# A minibinder against Clostridioides mangenotii glyoxalase

The binder covered a largely hydrophobic surface of the glyoxalase from Clostridioides mangenotii. A strand and its adjoining loop presented two phenylalanines, an isoleucine and exposed backbone, while a nearby helix added a tryptophan and a leucine.

Target sequence: MKFSGSLISVKDINVSRTFYEDLFGLKVGFDFGINIGFDCGLSLQQDFDWLVGLNKEEIKYKTNNFELYFETEDLEGFIDRLKNYPDITILHDVKSYDWGQRVVRFYDLDWHIIEVGESMASIVRRFLKQGLSIQETADRSQHSIEFVKSCIE

Starting binder, 63 residues: SRNERIQKSFKEWAERYIAEEGLTEEEKAKGREIEKYLLEQAEKYPGIINLSAMMDAFLYYLQ

In silico complex, binder last:
């Protein structure tokens, strides 16, 4: 068995394509009009009800039962770009985890939950820049010394 | 390449569908335009594609 991607239902595929390209920097891998996929394995489907043989009212929005997860090297820059979308609903403000990761959750244009978090390398680099030793950074980030060393530029 | 094999398989399937599914001459002409479009898109965006996605798009636009 091979996981080959995910398909999400969208109301307006051209608006959603632009949203994911502009906000996340995703690269289109294929474009068949009502079905567009990105190189990362996320794909968009307009008229999802037609595709799967359901009635339109059976396609549910804001189900709150799955999420898409993205990592960024620049969370502040991402949050600034998100401000260009004032109609987007934030699920929660920036939240910090014990391992030093900051994350934000919001809904996309079709009410899918999106989580964006700092990459593990960016967390490690932030601790090192703050003056933590390699060992302190490994302990604090909950990563191996080998991984922390791999993040040193 | 995988992309080239999928394009070939789609082309063979679409041409058989156009010939054998009892389409009117107008529907056959539309099918050939859709086939051309989808093959052009597969070449323009040469990322990982699925045969079923191309077949579904063809049926969607033909209806």
């Amino acid at each position: 068995m091979k996981f080959s991607g995910s398909l999400i239902s969208v109301k307006d595929i051209n608006v959603s394509r632009t949203f994911y390209e502009d906000l996340f920097g995703l690269k289109v891998g294929f474009d068949f009009g009502i079905n567009i996929g990105f190189d990362c394995g996320l794909s968009l489907q307009q008229d999802f009800d037609w595709l799967v043989g359901l009635n339109k009212e059976e396609i549910k929005y804001k189900t709150n039962n799955f999420e898409l997860y993205f990592e960024t090297e620049d969370l502040e820059g991402f949050i600034d770009r998100l401000k260009n979308y004032p109609d987007i609903t934030i699920l929660h403000d920036v939240k910090s985890y014990d391992w030093g990761q900051r994350v934000v959750r919001f809904y996309d244009l079709d009410w899918h939950i999106i989580e964006v978090g700092e990459s593990m390398a960016s967390i490690v680099r932030r601790f090192l820049k703050q003056g933590l030793s390699i060992q302190e950074t490994a302990d604090r980030s909950q990563h191996s010394i080998e991984f922390v060393k791999s993040c040193i530029e | 390449s995988r992309n080239e094999r999928i394009q070939k398989s789609f082309k063979e399937w679409a041409e058989r569908y156009i010939a054998e599914e009892g389409l009117t001459e107008e529907e056959k002409a539309k099918g050939r335009e859709i086939e051309k479009y989808l093959l052009e898109q597969a070449e323009k965006y040469p990322g990982i594609i699925n045969l079923s996605a191309m077949m579904d798009a063809f049926l969607y636009y033909l209806q």

The binder met this surface with its second and third helices, the loop between them and its C-terminus. Each trial applied one or more swaps to the template, the best design up to that point. Residues belong to the binder unless identified as the target's. All structures and binding effects were computed, and would need confirmation by experiment.

## Helix 3 and the preceding loop

Trial 1 made the swap Y61→M, replacing a tyrosine that lay against target I34 and hydrogen-bonded to its backbone. The variant was predicted to leave the binder less able to bind the target. It could not be placed reliably, but methionine lacks both the ring and the hydroxyl, and either loss may have mattered.

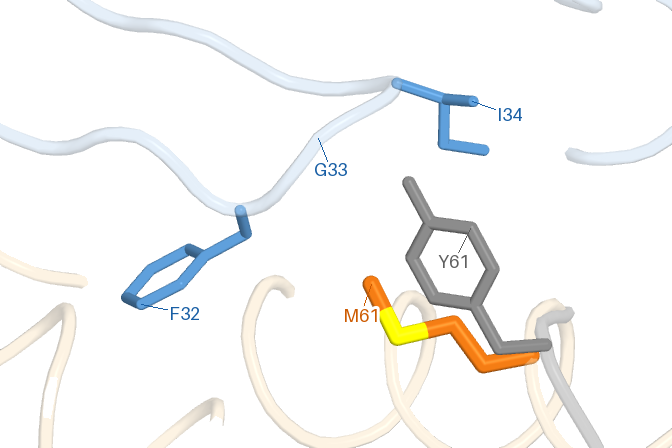
Y61→M beside target F32, G33 and I34, with the old side chain gray, the new one orange and target residues blue. Throughout, dashed lines are the polar contacts of just the one model drawn; the discussion ignores those that don't recur across predictions.

Trial 2 introduced I48→N at a loop position that only grazed target F30. Swapped into the template, it boosted predicted binding and was carried forward. N48 lightly brushed target G29, F30, F38 and D39. A polar amide may have suited this rim position better than a hydrophobic branch, although such faint contacts did not establish a cause.

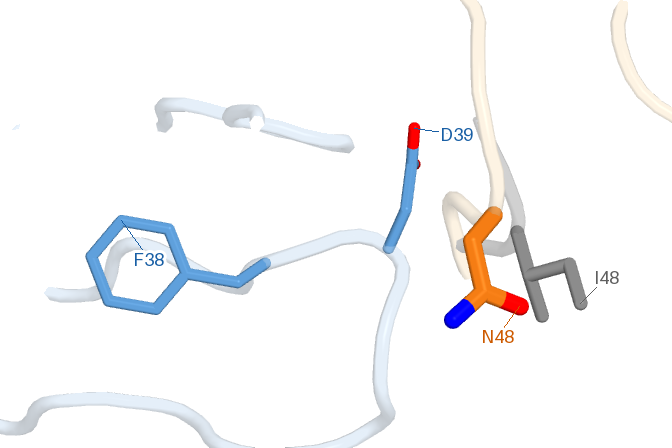
I48→N near target F38 and D39.

Trial 3 combined M54→V, D56→M and A57→D in helix 3. M54 had rested on target F32, D56 had met target L51, and A57 had just reached target F32. This binder was expected to bind far less avidly than the template, and its placement was uncertain. A carboxylate beside an aromatic ring, or a β-branched valine within a helix, could have been costly, but neither was tested alone.

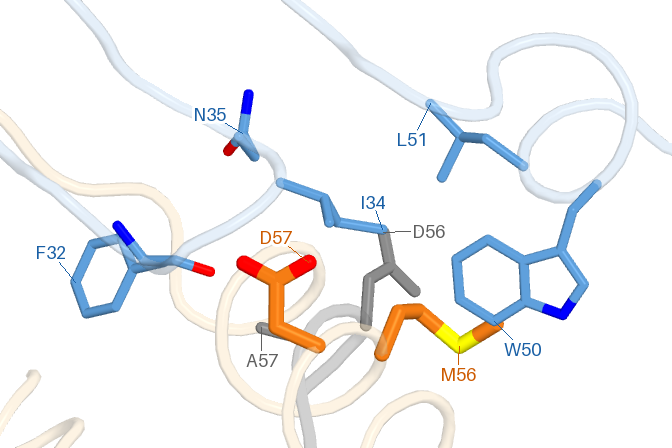
D56→M and A57→D with target F32, I34, N35, W50 and L51.

Trial 4 applied L38→I, I49→A and N50→Q. Both L38 in helix 2 and I49 in the loop had pressed against target F32, while N50 had skimmed target F30. With these swaps, the complex was predicted to be much less stable. No dependable arrangement emerged, though thinner hydrophobic cover around target F32 was a plausible cause.

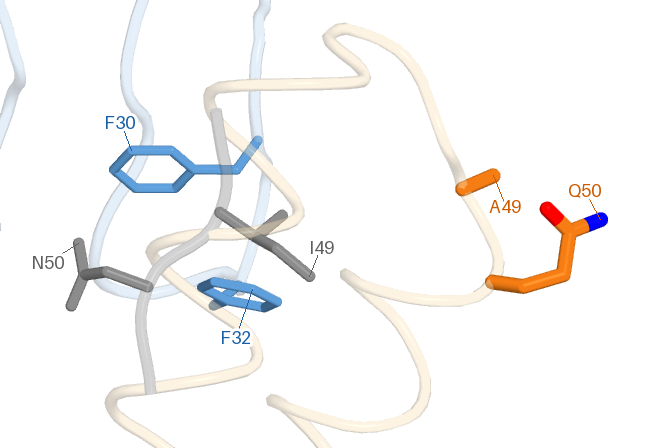
N50→Q and I49→A near target F30 and F32, with the variant superimposed on the template's pose.

## The C-terminus and helix 2

Trial 5 tested Q63→M at the terminal residue, which had leaned on target W50 and formed a hydrogen bond with it. The swap was computed to reduce affinity. M63 kept only marginal contact with the tryptophan, suggesting that the polar amide had helped hold the chain end in place.

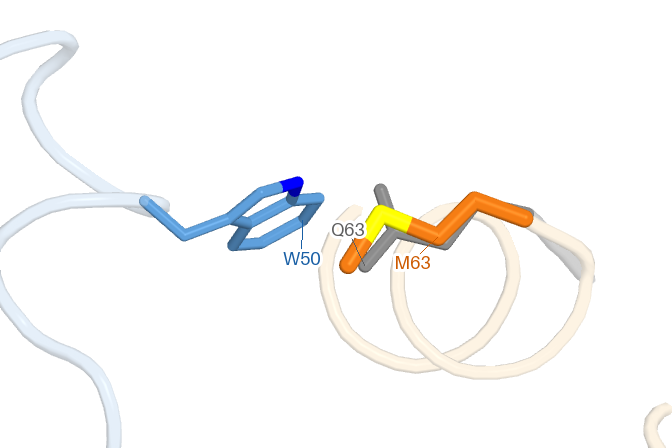
Q63→M beside target W50.

Trial 6 made Q41→Y in helix 2, where glutamine had hydrogen-bonded to the backbone of target D31 while lying against target F32. Relative to the template, the swap made the predicted interaction much weaker. The new contacts could not be assigned, but a bulky, rigid ring probably could not reproduce the amide's bonding geometry.

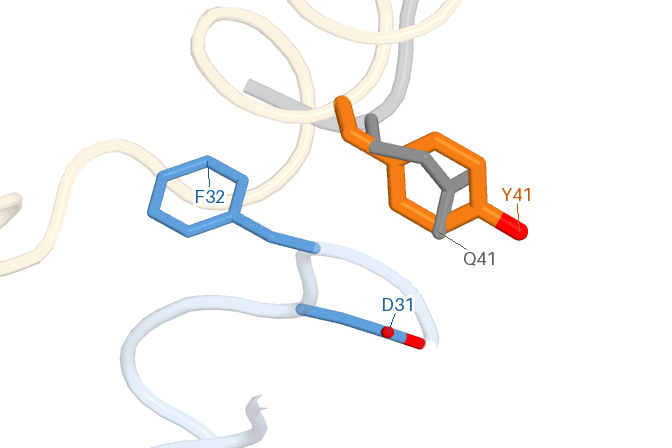
Q41→Y with target D31 and F32.

## Around target F30 and F32

Trial 7 brought together L38→F, I49→T and A53→N, all at positions that had contacted target F32. The variant was predicted to be far less able to bind the target, and its bound position remained unresolved. The larger residue at 38 may have crowded the site, or the two polar replacements may have suited the target's ring poorly.

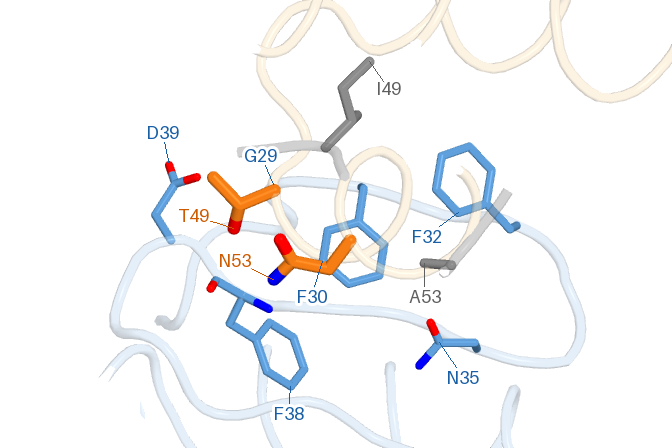
I49→T and A53→N among target G29, F30, F32, N35, F38 and D39, with the variant overlaid on the template's pose.

Trial 8 paired A19→K with A53→H. A19 in helix 1 had made no lasting target contact, whereas A53 had sat against target F32. Placed in the template, the pair impaired modelled binding. H53 still met target F32 and K19 stayed out of the interface, so the contacts did not explain the decline.

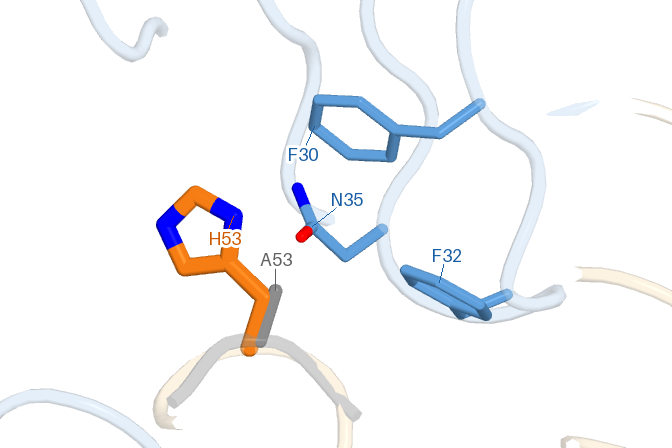
A53→H near target F30, F32 and N35.

Trial 9 combined R2→E, outside the interface in helix 1, with I49→F, where isoleucine had touched target F32. The resulting binder was expected to bind more avidly and became the template. F49 engaged both target F30 and F32, while E2 made no persistent contact. Packing among the aromatic rings was a likely benefit, although the charge reversal could also have contributed.

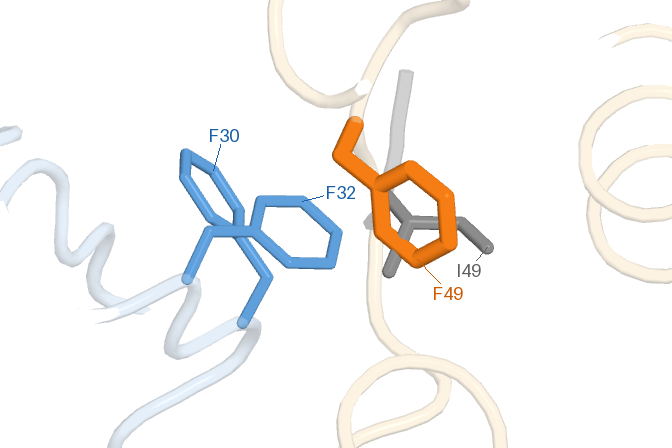
I49→F with target F30 and F32.

## Helices 2 and 3 and their connecting loop

Trial 10 introduced Q41→R, D56→E and Y60→L. Q41 had bonded to the target D31 backbone and touched target F32, and D56 had met target L51. Y60 had nestled against target I34, D47 and W50, hydrogen-bonding to the aspartate. The complex carrying these swaps was predicted to be far less stable, and gave no trustworthy geometry. Disturbing both hydrogen-bonding residues at once may have been responsible.

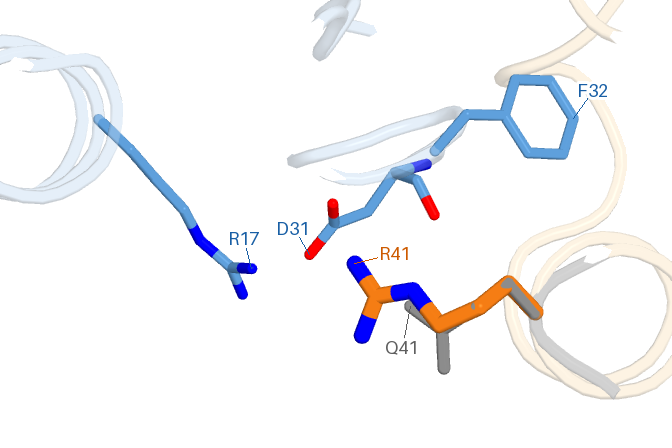
Q41→R near target R17, D31 and F32, with the variant mapped onto the template's pose.

Trial 11 applied R5→E, L38→I and F49→V. R5 had no stable target contact, L38 had touched target F32, and F49 had spanned target F30 and F32. The combination was computed to lower affinity. I38 and V49 retained the same partners, and E5 gained none. The β-branched replacements perhaps fitted the rings less closely, but the contacts alone did not account for the result.

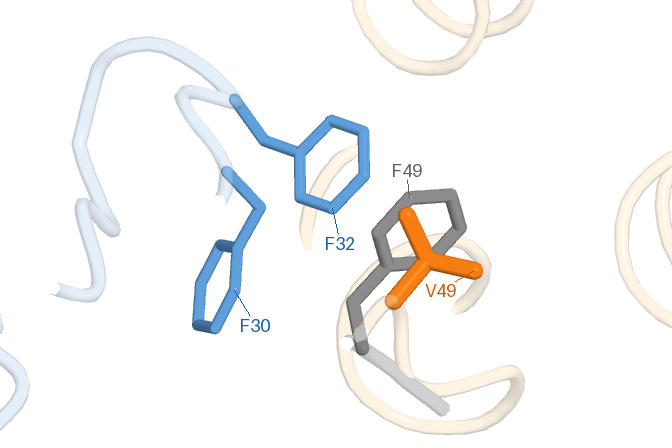
F49→V beside target F30 and F32.

Trial 12 paired F49→I with Y60→R. F49 had covered target F30 and F32, while Y60 had contacted target I34 and W50 and hydrogen-bonded to target D47. Relative to the template, the modelled interaction became much weaker. I49 still reached both phenylalanines, and R60 touched target I34 and W50 and formed a salt bridge with target D47. Elsewhere, A42 lost contact with target F32. The new ion pair apparently could not compensate for the removal of two aromatic side chains.

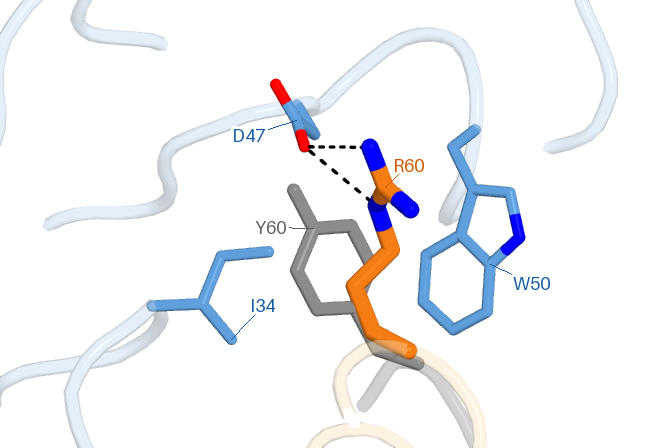
Y60→R with target I34, D47 and W50.

Trial 13 combined P46→G, A53→H and M55→I. P46 in the loop had grazed target G29, A53 had rested on target F32, and M55 had lacked a consistent target partner. The variant was predicted to be better able to bind, and all three swaps entered the template. H53 now met both target F30 and F32, and Y45 gained contact with target G29. G46 still only brushed target G29, and I55 remained unengaged.

Glycine may have let the loop settle against the target's strand. Histidine at 53 had also featured in the predicted decline of trial 8, before F49 was present, so any benefit from it may have depended on its neighbours.

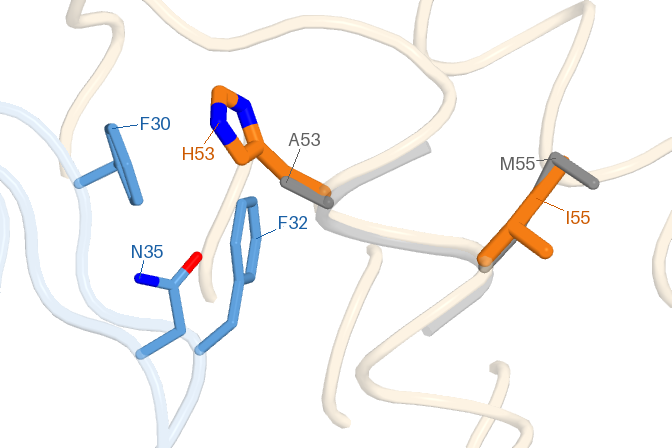
A53→H and M55→I with target F30, F32 and N35.

## Along the target's strand and loop

Trial 14 made Q41→N and Y61→L. The original residues had hydrogen-bonded to the backbone of target D31 and I34 and lain against target F32 and I34, respectively. In the template, these swaps severely impaired predicted binding. N41 preserved its hydrogen bond but no longer lay against target F32, and L61 made no sustained contact. L59 and Q63 also lost their packing against target W50, suggesting that Y61 had helped anchor the end of helix 3.

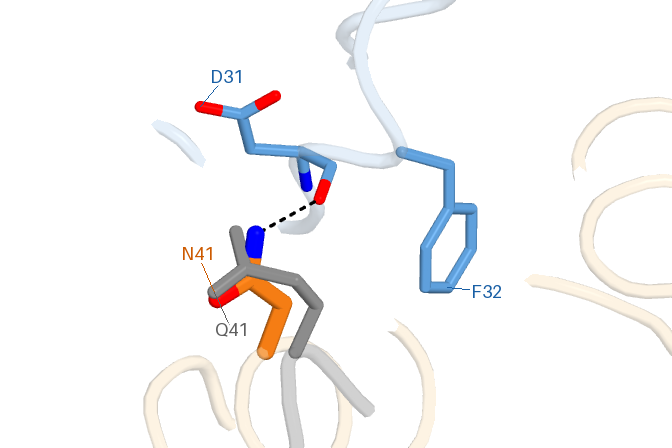
Q41→N beside target D31 and F32.

Trial 15 introduced G46→H, L59→G and Y61→V. G46 had skimmed target G29, L59 had leaned on target W50, and Y61 had held target I34 through packing and a backbone hydrogen bond. This binder was expected to bind much less avidly than the template and could not be positioned with confidence. Trimming two contacting side chains, and loosening helix 3 with glycine, were possible causes.

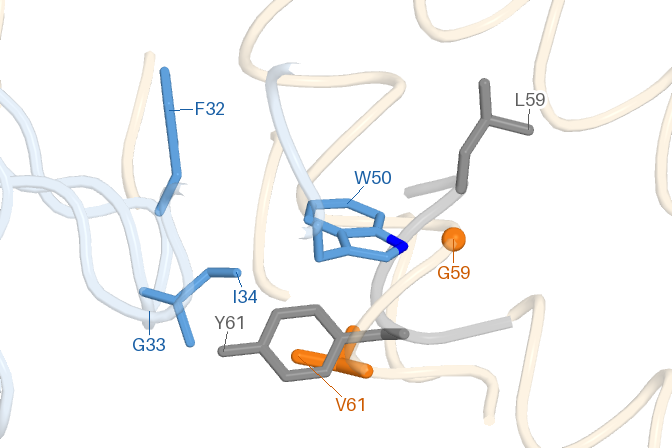
Y61→V and L59→G with target F32, G33, I34 and W50.

Trial 16 applied A29→K, H53→A and Y61→M. A29 in helix 2 had no regular target partner, H53 had touched target F30 and F32, and Y61 had engaged target I34 and its backbone. With these swaps, the complex was predicted to be less stable. K29 stayed unengaged, A53 reached only target F32, and M61 merely grazed target F32 and G33. Losing the tyrosine probably contributed, as in trial 1, leaving the effect at 53 unresolved.

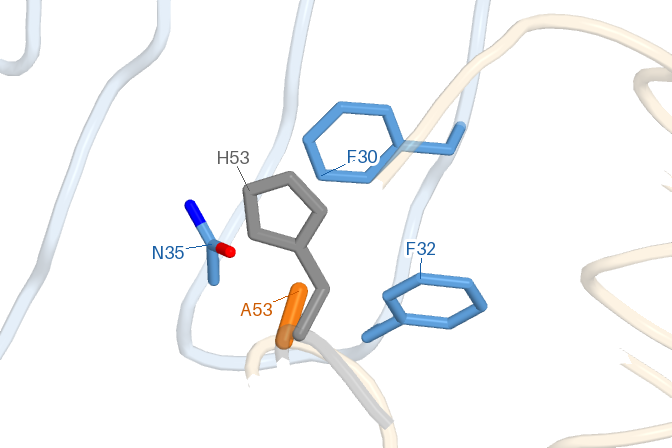
H53→A near target F30, F32 and N35.

## The whole interface

The best design came from trial 13 and carried R2→E, P46→G, I48→N, I49→F, A53→H and M55→I. Its predicted binding was far better than that of the starting binder, and its interface was modelled with moderate confidence.

Final binder: SENERIQKSFKEWAERYIAEEGLTEEEKAKGREIEKYLLEQAEKYGGNFNLSHMIDAFLYYLQ

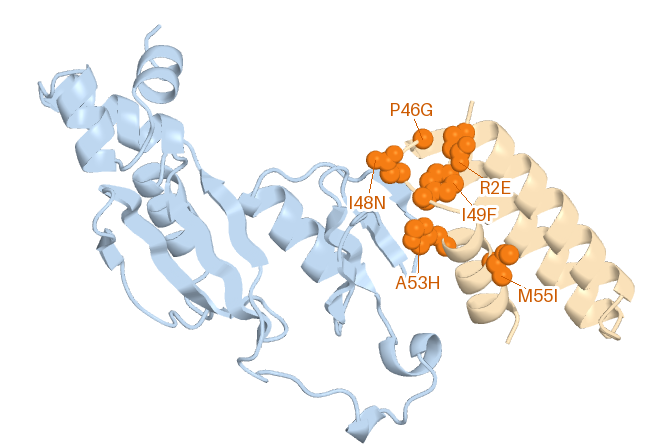
The final complex, with the target pale blue, the binder pale orange and side chains that differ from the start shown as orange spheres.

The predictions favored a binder that surrounded target F32 with L38, Q41, A42, F49, H53 and M54, with the rings at 49 and 53 also reaching target F30. Support for those two rings came only from combined swaps. Y45 lay along target V28 to D31, G47 bonded backbone to backbone with target G29, and polar asparagine was preferred to isoleucine at 48.

They also favored side chains that could both pack and hydrogen-bond: glutamine at 41 and tyrosine at 61 for the backbone of target D31 and I34, tyrosine at 60 for target D47, and glutamine at 63 for target W50. Single swaps supported this at 41, 61 and 63. D56 and L59 completed the cover over target L51 and W50. The changes to avoid, on these predictions, were replacing those hydrogen-bonding residues and, less certainly, shrinking 49, reshaping L38 or placing a negative charge beside target F32.